# Minibinder design against an Imm5 domain-containing immunity protein from Bacteroidales

Target sequence: MIQQIEKLKEIINQNSMGHLPLPYRVDLMKQIGSTRTVQKVLCECCKKACSCFPENFGAENLLYGVLFDIDRYLYKNKGDVENISASVERLRNYAEQTIENPEDMVNWAIITLGYAIRYDAVSILAIEDYNGEDDDAFDPESWNADFICSIACSGSNPFVETGDVEKRKEYWLWYVKMVLEVSQNPNVKYQSLPVCKSATPLIDIPVRRQLDLVKTNKRISFDDIRDAILLQIPSGMKWGFIDVLFVSCTSSMLNIHSSTGDKIKIGTMATINICKEFRLKRKEMYMYYPKEGAWFSLKMVINSNSSYNLDFNYDNWDEIPSYFQELDWILSFYTKFPRSIEYTPKWLRKIVGSRKLYLT

Starting binder: SMQELMARLIDKLEAIDEKGKEAGELLMDLYLEDSPDGMTPEDEREHLKKVIKVMKKYGYDFKTPEELIEYIKKD

Here is the predicted structure of the unmutated complex.
């Protein structure tokens, strides 16, 4: 595969449109030989393309939630295909009813991931019956996520219009490198996810005010928490990024994984300290805009240069593992961090009911 | 400190078996819930009484917080 990758780089660079033709991608998929690994390659393409979607396109929570569910299914064997397929259909139906341009890349990326998970669409069209055609010989419903994501990153279908040839080359050069790495390490995520909220619709919740985190710093900052986490990483461990997931309602869960996919085990004292720091920081944030509520989970991605990204989940309970989804725990959490009714999603309103806990 | 005692207890339990791991998770959650802003000596004693109740579910029968502390400190 290494020698083939260098040849593919030449093909991409010599292509006048910056395109990597389908026959070469089919050969790569055949050499991988594993359906699950091919599905992981396509999943990584969708992660790459997410930066190309405009902010607030109206379905980002649904898209990122489905991508999270697919990634969890592929890498951790969690969830099930029927629920994922239902979420894909919900996103498609939402887009058809609300988006003025039905050719939106959101629909194509999700549809292709749904088919890739089921295997049949990828195997039959690209691998088993294939006669050497390029992507333009197939209906758009048959395109794999690798090609669809190239369209997202370059701004056009190369068979219709030129688009940004340099960005398309950049995508395909990234793609062949990613395929090699995923093929060699199929149980290691190649990229961190964007903020992952379950595919549950959250559209009825108003946009929260942007919080200047520095202004919330009373006793603790996220810089302090990042530093505490980094102290627990074994000094000889090589990592590109650290994924930190903190979930806390009544119970707390702290999961830390390296970019290699391995769980990083830290001592019990450090776990307690870090959980306390996250809970304290959540309380400091809540005090600033109480009507908007408190988050019950967050994702922190720490980069190799020590910079980090934060993503807060206020409304999506489906992200929480099922053994944390106890009604008493959710109600206890809401009692400690009540919200106004407008910031309380429908599923949570059912639990709160007539208890008069809403902030006015 | 109470935090050091709880960490030591959790470590002891988790080293035993899968039931000990389950108990350790429950005790960590209990401690995080009881100690958000620190603990007075009365808070610590009440917390240890809750720990005794949890541990009874896993076959331990401590009568007093002092008895539990002695168990935790023993190698």
């Amino acid at each position: 595969m290494i020698q083939q990758i260098e040849k593919l780089k030449e093909i991409i660079n010599q292509n006048s449109m910056g395109h990597l033709p389908l026959p070469y991608r089919v050969d790569l998929m055949k050499q991988i030989g594993s359906t699950r690994t091919v599905q992981k390659v396509l999943c990584e393409c969708c992660k790459k393309a997410c930066s190309c979607f405009p902010e607030n396109f109206g379905a980002e929570n649904l898209l990122y939630g489905v991508l999270f569910d697919i990634d969890r299914y592929l890498y951790k064997n969690k969830g099930d295909v029927e629920n994922i397929s239902a979420s894909v259909e919900r996103l498609r139906n939402y887009a058809e009813q609300t988006i003025e341009n039905p050719e939106d890349m959101v629909n194509w990326a999700i549809i292709t991931l749904g088919y890739a998970i089921r295997y049949d669409a990828v195997s039959i069209l690209a691998i088993e019956d294939y006669n050497g055609e390029d992507d333009d010989a197939f209906d758009p419903e048959s395109w794999n996520a690798d090609f669809i994501c190239s369209i997202a990153c370059s701004g056009s279908n190369p068979f219709v219009e030129t688009g940004d040839v340099e960005k398309r080359k950049e995508y395909w050069l990234w793609y062949v490198k990613m395929v090699l790495e995923v093929s060699q390490n199929p149980n290691v995520k190649y990229q961190s996810l964007p903020v992952c909220k379950s595919a549950t619709p959250l559209i009825d919740i108003p946009v929260r005010r942007q919080l200047d985190l520095v202004k919330t710093n009373k006793r603790i900052s996220f810089d302090d928490i990042r530093d505490a986490i980094l102290l627990q990483i074994p000094s000889g461990m090589k990592w590109g990024f650290i994924d930190v997931l903190f979930v806390s309602c009544t119970s707390s869960m702290l999961n830390i994984h390296s970019s290699t996919g391995d769980k990083i085990k830290i001592g019990t004292m450090a776990t307690i300290n870090i959980c306390k720091e996250f809970r304290l920081k959540r309380k400091e944030m809540y005090m600033y805009y109480p009507k908007e509520g408190a988050w019950f989970s967050l994702k922190m991605v720490i980069n190799s240069n020590s910079s980090y990204n934060l993503d807060f989940n206020y409304d999506n309970w489906d992200e929480i593992p099922s053994y944390f989804q106890e009604l008493d725990w959710i109600l206890s959490f809401y009692t400690k961090f009540p919200r106004s009714i407008e910031y309380t999603p429908k599923w949570l309103r059912k639990i709160v009911g007539s208890r008069k806990l809403y902030l006015t | 400190s109470m935090q050091e005692l709880m960490a030591r207890l959790i470590d002891k339990l988790e080293a035993i078996d899968e039931k000990g791991k389950e108990a350790g998770e429950l005790l960590m959650d209990l401690y995080l819930e009881d100690s958000p802003d620190g603990m007075t000596p009365e808070d610590e004693r009440e917390h240890l009484k809750k720990v005794i109740k949890v541990m009874k579910k896993y076959g331990y029968d401590f009568k007093t917080p002092e008895e539990l502390i002695e168990y935790i400190k023993k190698d």

All structures and effects described here came from computation, so they are plausible predictions that no experiment has checked.

## 1. E4Q, A7S, I10E and E33D

In the binder's first helix, E4 touched target M269, A7 touched target T268 and M269, and I10 lay against T268. On its second helix, E33 formed salt bridges with target R279 and K336. Versus the starting design, this variant was predicted to bind worse, and it was dropped.

It could not be placed reliably on the target. Polar groups at 7 and 10 may have spoiled nonpolar contacts, and aspartate has less reach than glutamate, but the changes were not tested separately.

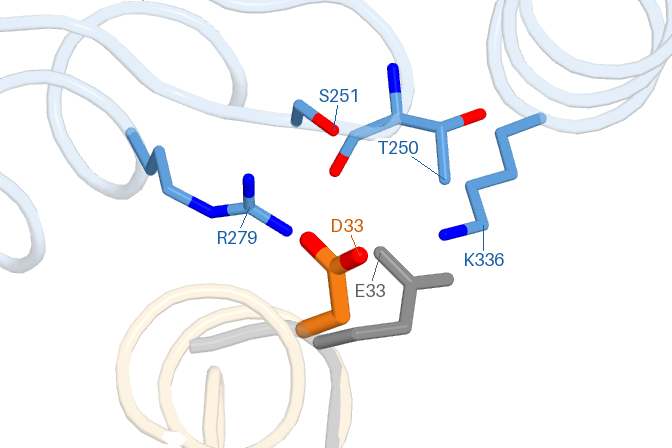
E33D overlaid on the earlier pose near target R279 and K336, with the old side chain gray, the new one orange and target residues blue. The close-ups each come from a single predicted structure, whose polar contacts are dashed; the text goes by what most predictions agree on, which may be fewer bonds.

## 2. E4F

Binder E4, near the start of helix 1, rested against target M269. The E4F change was predicted to be neutral for binding, so glutamate stayed.

The phenylalanine only grazed M269. A large hydrophobic ring apparently found little extra surface to cover there.

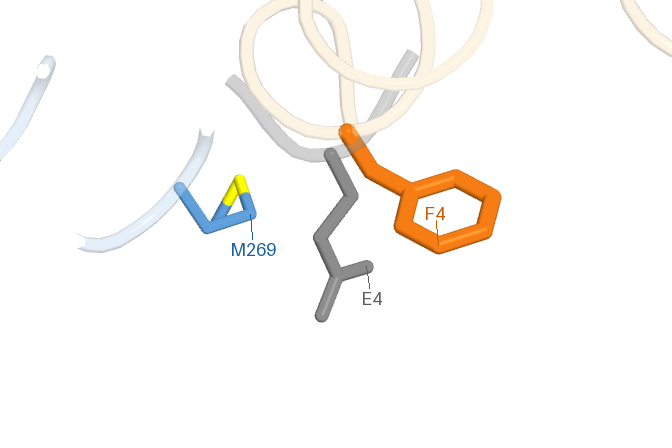
E4F beside target M269.

## 3. L32W and S35Y

In binder helix 2, L32 contacted target C275 and S35 hydrogen-bonded to target K276. The double mutant was expected to bind less avidly than the working design and was set aside.

Its position on the target was uncertain. Two bulky aromatics about a turn apart may have crowded the target helix, though either could have been responsible.

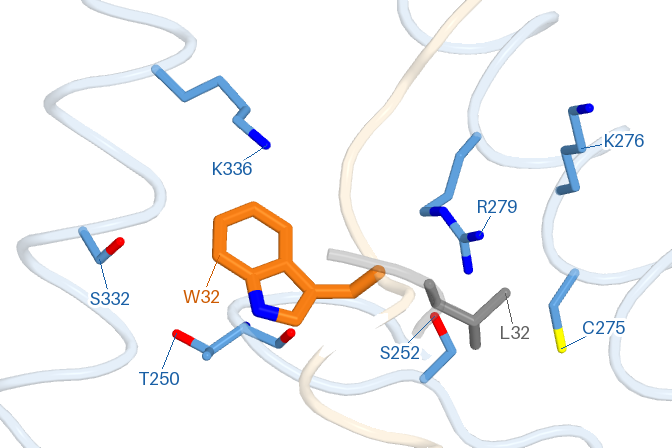
L32W among target residues including C275, K276 and R279.

## 4. Y31E

Binder Y31, in helix 2, lay against target I272 and K276 and hydrogen-bonded to the latter. The prediction was that Y31E weakened binding, and tyrosine was retained.

No dependable binding mode emerged. Glutamate could in principle pair with the lysine, but it probably could not replace the ring's cover over hydrophobic I272.

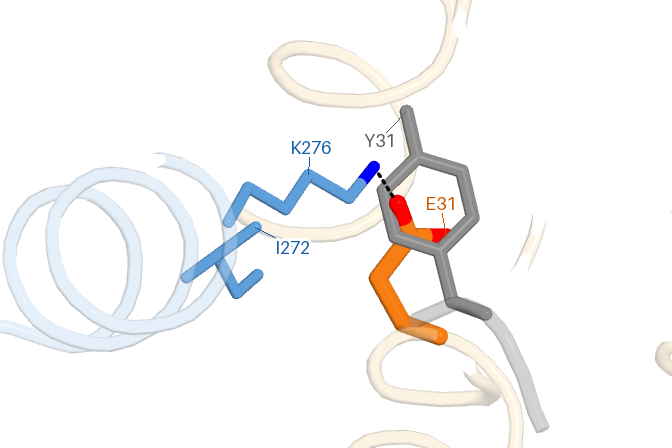
Y31E with target I272 and K276.

## 5. Q3N

Binder Q3, in helix 1, touched target M269 and I272 and hydrogen-bonded to target N273 and K276. Versus the working design, Q3N was computed to bind about equally well, and it was not adopted.

Asparagine kept all those contacts, and the backbone of binder L32 gained a hydrogen bond to target R279. Either length of amide seemed able to serve here.

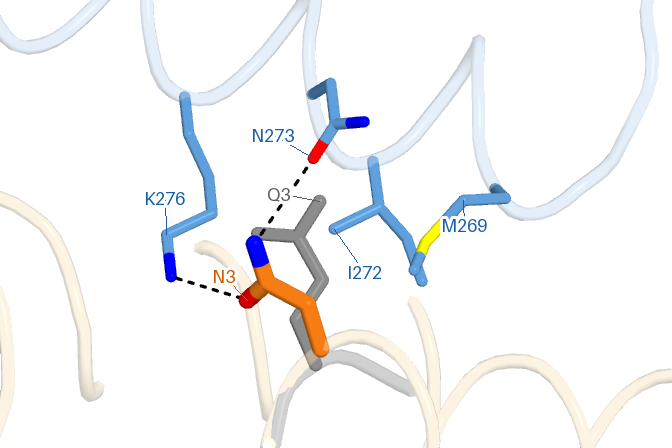
Q3N near target M269, I272, N273 and K276, with the old binder overlaid on the new pose.

## 6. Q3L, A7K, D29H and L32Y

Binder Q3 hydrogen-bonded to target N273 and K276, and A7 sat against target T268 and M269. In helix 2, D29 hydrogen-bonded to target S251 and the S252 backbone, while L32 touched target C275. Together these changes were predicted to hurt binding, and none was kept.

The model gave no trustworthy arrangement of the complex. Leucine cannot make the amide's hydrogen bonds, and the other replacements all added bulk at contact sites, so several causes were possible.

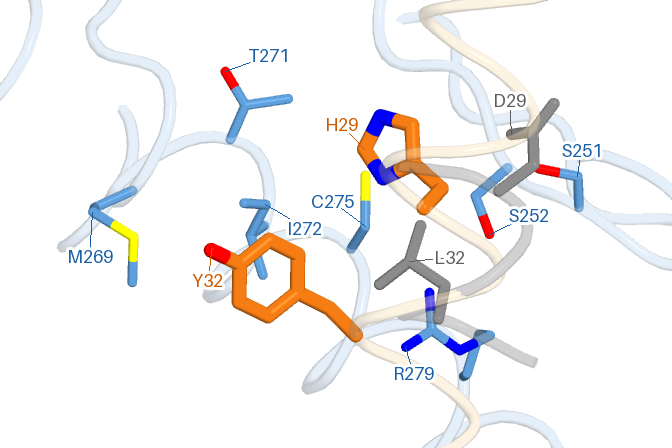
D29H and L32Y near target S251, S252, C275 and R279.

## 7. Q3T, A7G, D11N and D29Q

Binder Q3, A7 and D11 lined helix 1 along target T268 to K276, with D11 hydrogen-bonded to T268. Binder D29 bonded to the target loop at S251 and S252. This mutant was expected to bind less avidly than the working design, which stayed in place.

Its placement was again unresolved. Glycine removes alanine's methyl contact and tends to loosen helices, but its effect could not be separated from the altered hydrogen-bonding groups.

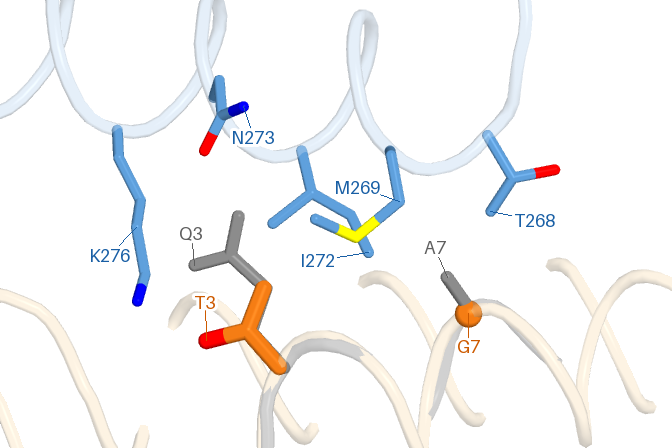
Q3T and A7G overlaid on the earlier pose near target T268, M269, I272, N273 and K276.

## 8. E25H and V51N

Neither binder E25, in helix 2, nor V51, in helix 3, had a lasting contact with the target. The prediction was that the pair strengthened binding greatly, and this variant became the working design.

The binder shifted, and H25 settled against target Y323, while N51 made no regular contact. Binder Y31 lost its hydrogen bond to target K276, which suggested that bond was dispensable. Histidine's flat ring suits an aromatic neighbor and offered a likely explanation, although N51 could have contributed indirectly.

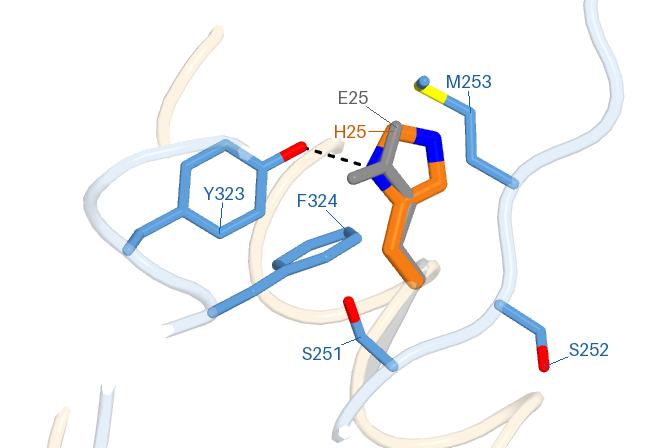
E25H near target M253, Y323 and F324, with the old binder overlaid on the new pose.

## 9. T40L

Binder T40 sat in the loop after helix 2 and did not consistently touch the target. Versus the working design, T40L was predicted to bind far worse, so threonine stayed.

Leucine did not engage the target either, yet the binder moved. The contacts did not explain the loss. One possibility was that threonine helped shape the loop or cap the next helix.

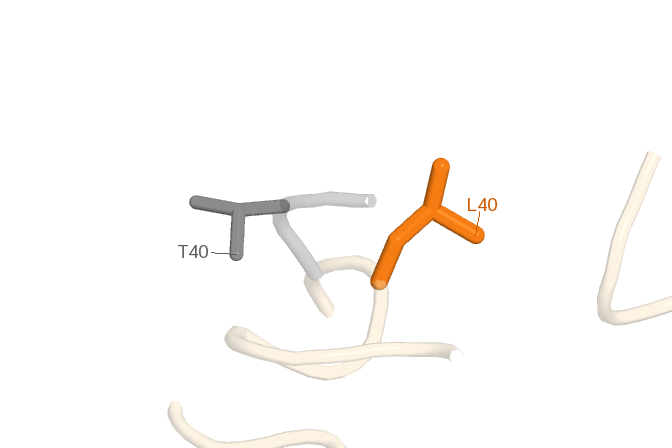
T40L with the old binder overlaid on the new pose and no target residue close enough to draw.

## 10. I10V and Y31Q

Binder I10 touched target T268 from helix 1, and Y31 covered target I272 from helix 2. The two changes were computed to hurt binding badly and were discarded.

The variant had no well-defined position on the target. Both replacements removed nonpolar surface. The result fitted the idea from Y31E that I272 needed the ring, though I10V may have shared the blame.

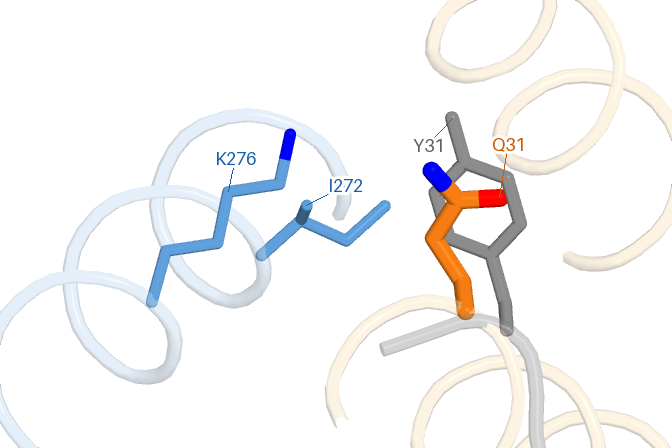
Y31Q beside target I272 and K276.

## 11. A7E, M28L, G38E and N51V

Binder A7 contacted target T268 and M269, and M28, in helix 2, lay against target T271 and I272. Loop residue G38 and helix 3 residue N51 had no persistent target partners. The mutant was expected to bind much less avidly than the working design and was not carried forward.

No reliable complex was modelled. A charge in alanine's place, a branched substitute for flexible methionine or a stiffer loop could each have mattered. With those alongside it, the return to V51 could not establish the value of N51.

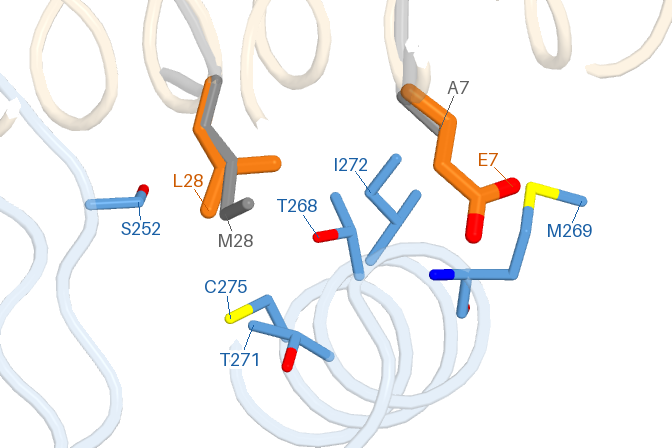
M28L and A7E overlaid on the earlier pose near target T268, M269, T271 and I272.

## 12. E4M

Binder E4 still touched target M269. The prediction was that E4M left binding essentially unchanged, and glutamate remained.

Methionine made the same contact. Taken with E4F, this suggested a tolerant position where added hydrophobicity brought no benefit.

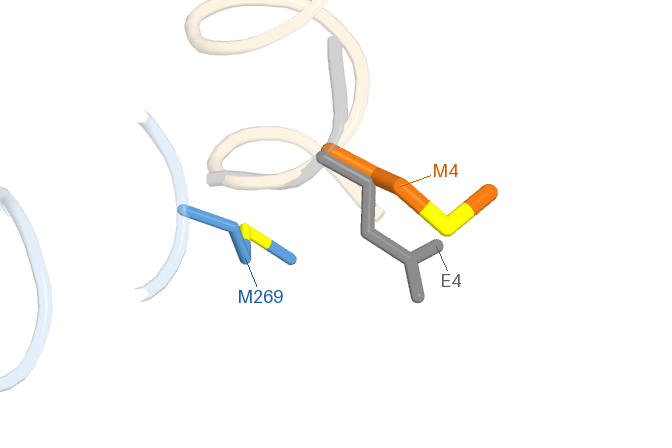
E4M beside target M269, with the old binder overlaid on the new pose.

## 13. H25L

Binder H25 rested against target Y323. Versus the working design, H25L was predicted to bind worse, so histidine was kept.

Leucine did not hold the contact, just as the original glutamate had not. This single change supported a real role for histidine and implied that its ring shape or polarity mattered more than hydrophobicity alone.

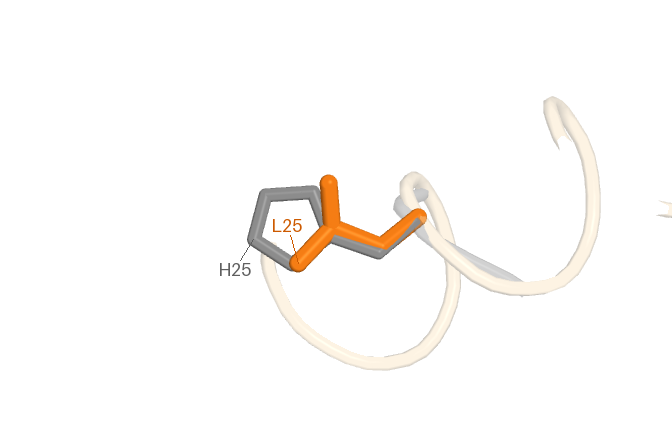
H25L with the old binder overlaid on the new pose and no target residue near enough to show.

## 14. E22G

Binder E22, in helix 2, had no stable contact with the target. The E22G change was computed to hurt binding severely and was rejected.

The binder could no longer be positioned with any certainty. No lost contact accounted for this, but glycine may have destabilized the helix that presented H25.

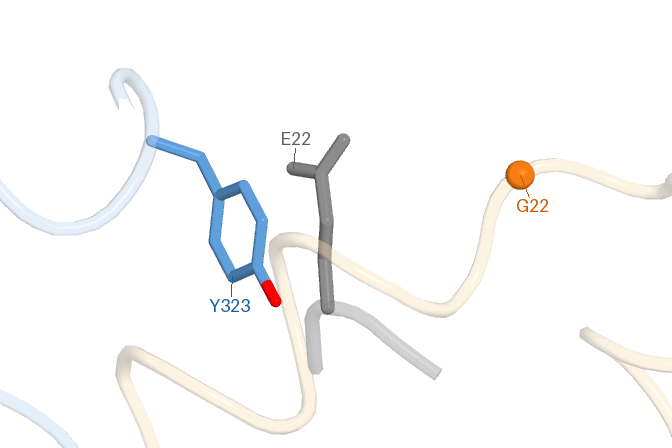
E22G near target Y323.

## 15. P36E

Binder P36, at the end of helix 2, made no sustained target contact. The P36E mutant was expected to bind more avidly than the working design, and it took over that role.

E36 formed salt bridges with target R279 and K336, the basic residues already paired with binder E33. Binder L32 also gained contact with target I272. A second carboxylate probably suited this positive patch, and removing proline may have eased the helix end as well.

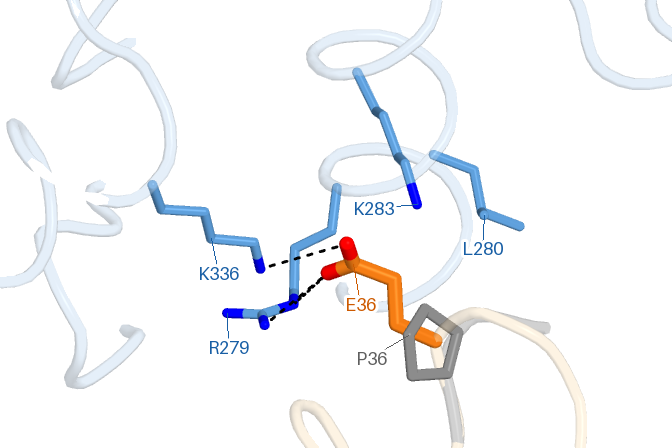
P36E near target R279, L280, K283 and K336.

## 16. R8K, E14K, D29E and V54I

Binder R8 and E14, in helix 1, and V54, in helix 3, lacked regular target contacts. Binder D29 hydrogen-bonded to target S251 and the S252 backbone. The prediction was that these changes strengthened binding, and all were carried into the working design.

E29 hydrogen-bonded to target S251, S252 and W329, formed a salt bridge with R279, and lay against S252, F324, L327 and W329. Binder E22 came into contact with target Y323, and binder L26 with Y323 and F324. I54 only brushed target L327, and neither new lysine engaged the target. Glutamate's extra methylene plausibly let it reach new partners, but D29E was never tested alone.

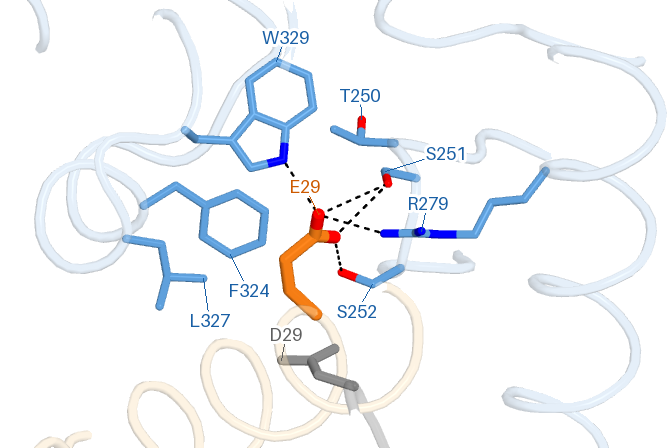
D29E among target S251, S252, R279, F324, L327 and W329.

## 17. E22R, L26E, E33Q and E36S

Along binder helix 2, E22 touched target Y323, and L26 lay against target Y323, F324, E326 and L327. Binder E33 and E36 formed salt bridges with target R279 and K336, and E36 also with K283. Versus the working design, this variant was predicted to bind far worse, and it was dropped.

R22 and E26 had no lasting target contacts. Q33 only skimmed target T250 and R279, and S36 hardly reached K336. Binder H25 also lost target M253 and Y323, and binder E29 lost F324. The variant put a charge against a largely hydrophobic patch and removed the acids facing the basic one. Both probably cost binding, in unknown shares.

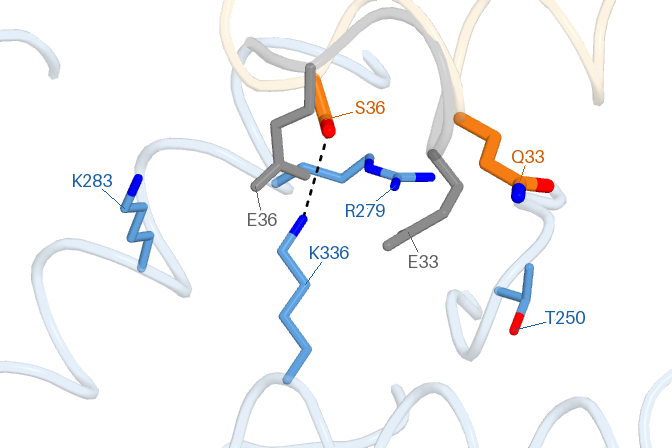
E36S and E33Q near target T250, R279, K283 and K336.

## What the predictions favored

The best design was variant 16, which carried R8K, E14K, E25H, D29E, P36E, V51N and V54I. It was predicted to bind far better than the starting binder, with a confidently modelled interface.

Final binder: SMQELMAKLIDKLKAIDEKGKEAGHLLMELYLEDSEDGMTPEDEREHLKKNIKIMKKYGYDFKTPEELIEYIKKD

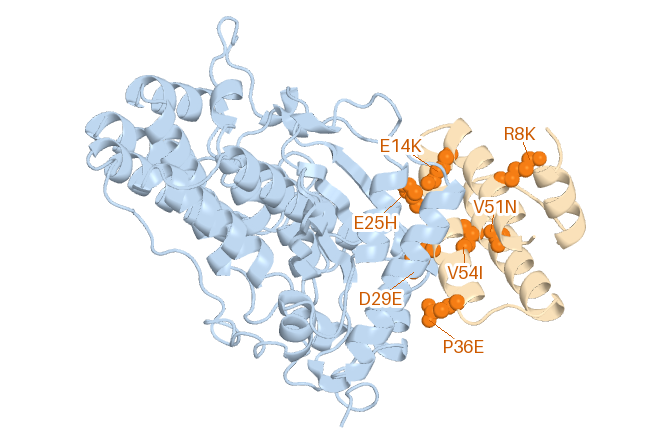
The final complex, with the target pale blue, the binder pale orange and side chains that differ from the start as orange spheres.

Binder helix 2 carried most of the interface. The predictions favored histidine at 25, against target M253 and hydrogen-bonded to Y323, and nonpolar L26 over target Y323, F324 and L327. Binder M28, Y31 and L32 covered the target helix around I272. Glutamates at 29, 33 and 36 matched the target's basic patch of R279, K283 and K336, with E29 also reaching S251, S252 and W329. From helix 3, binder K57 paired with target E326.

On helix 1, the favored arrangement was an amide at 3 for target N273 and K276, small A7 and nonpolar I10 near T268, and D11 hydrogen-bonded to T268. Position 4 accepted glutamate, phenylalanine or methionine. The preferences at 7, 10, 11, 26, 28, 29, 32 and 33 rested on contacts and grouped changes, so they were less certain.

Single changes argued against glutamate at 31, leucine at 25 or 40, and glycine at 22, the last two despite the absence of a steady target contact when tested. Grouped changes more tentatively warned against aromatics at 32, charge at 7 or 26, and loss of the acids at 33 and 36.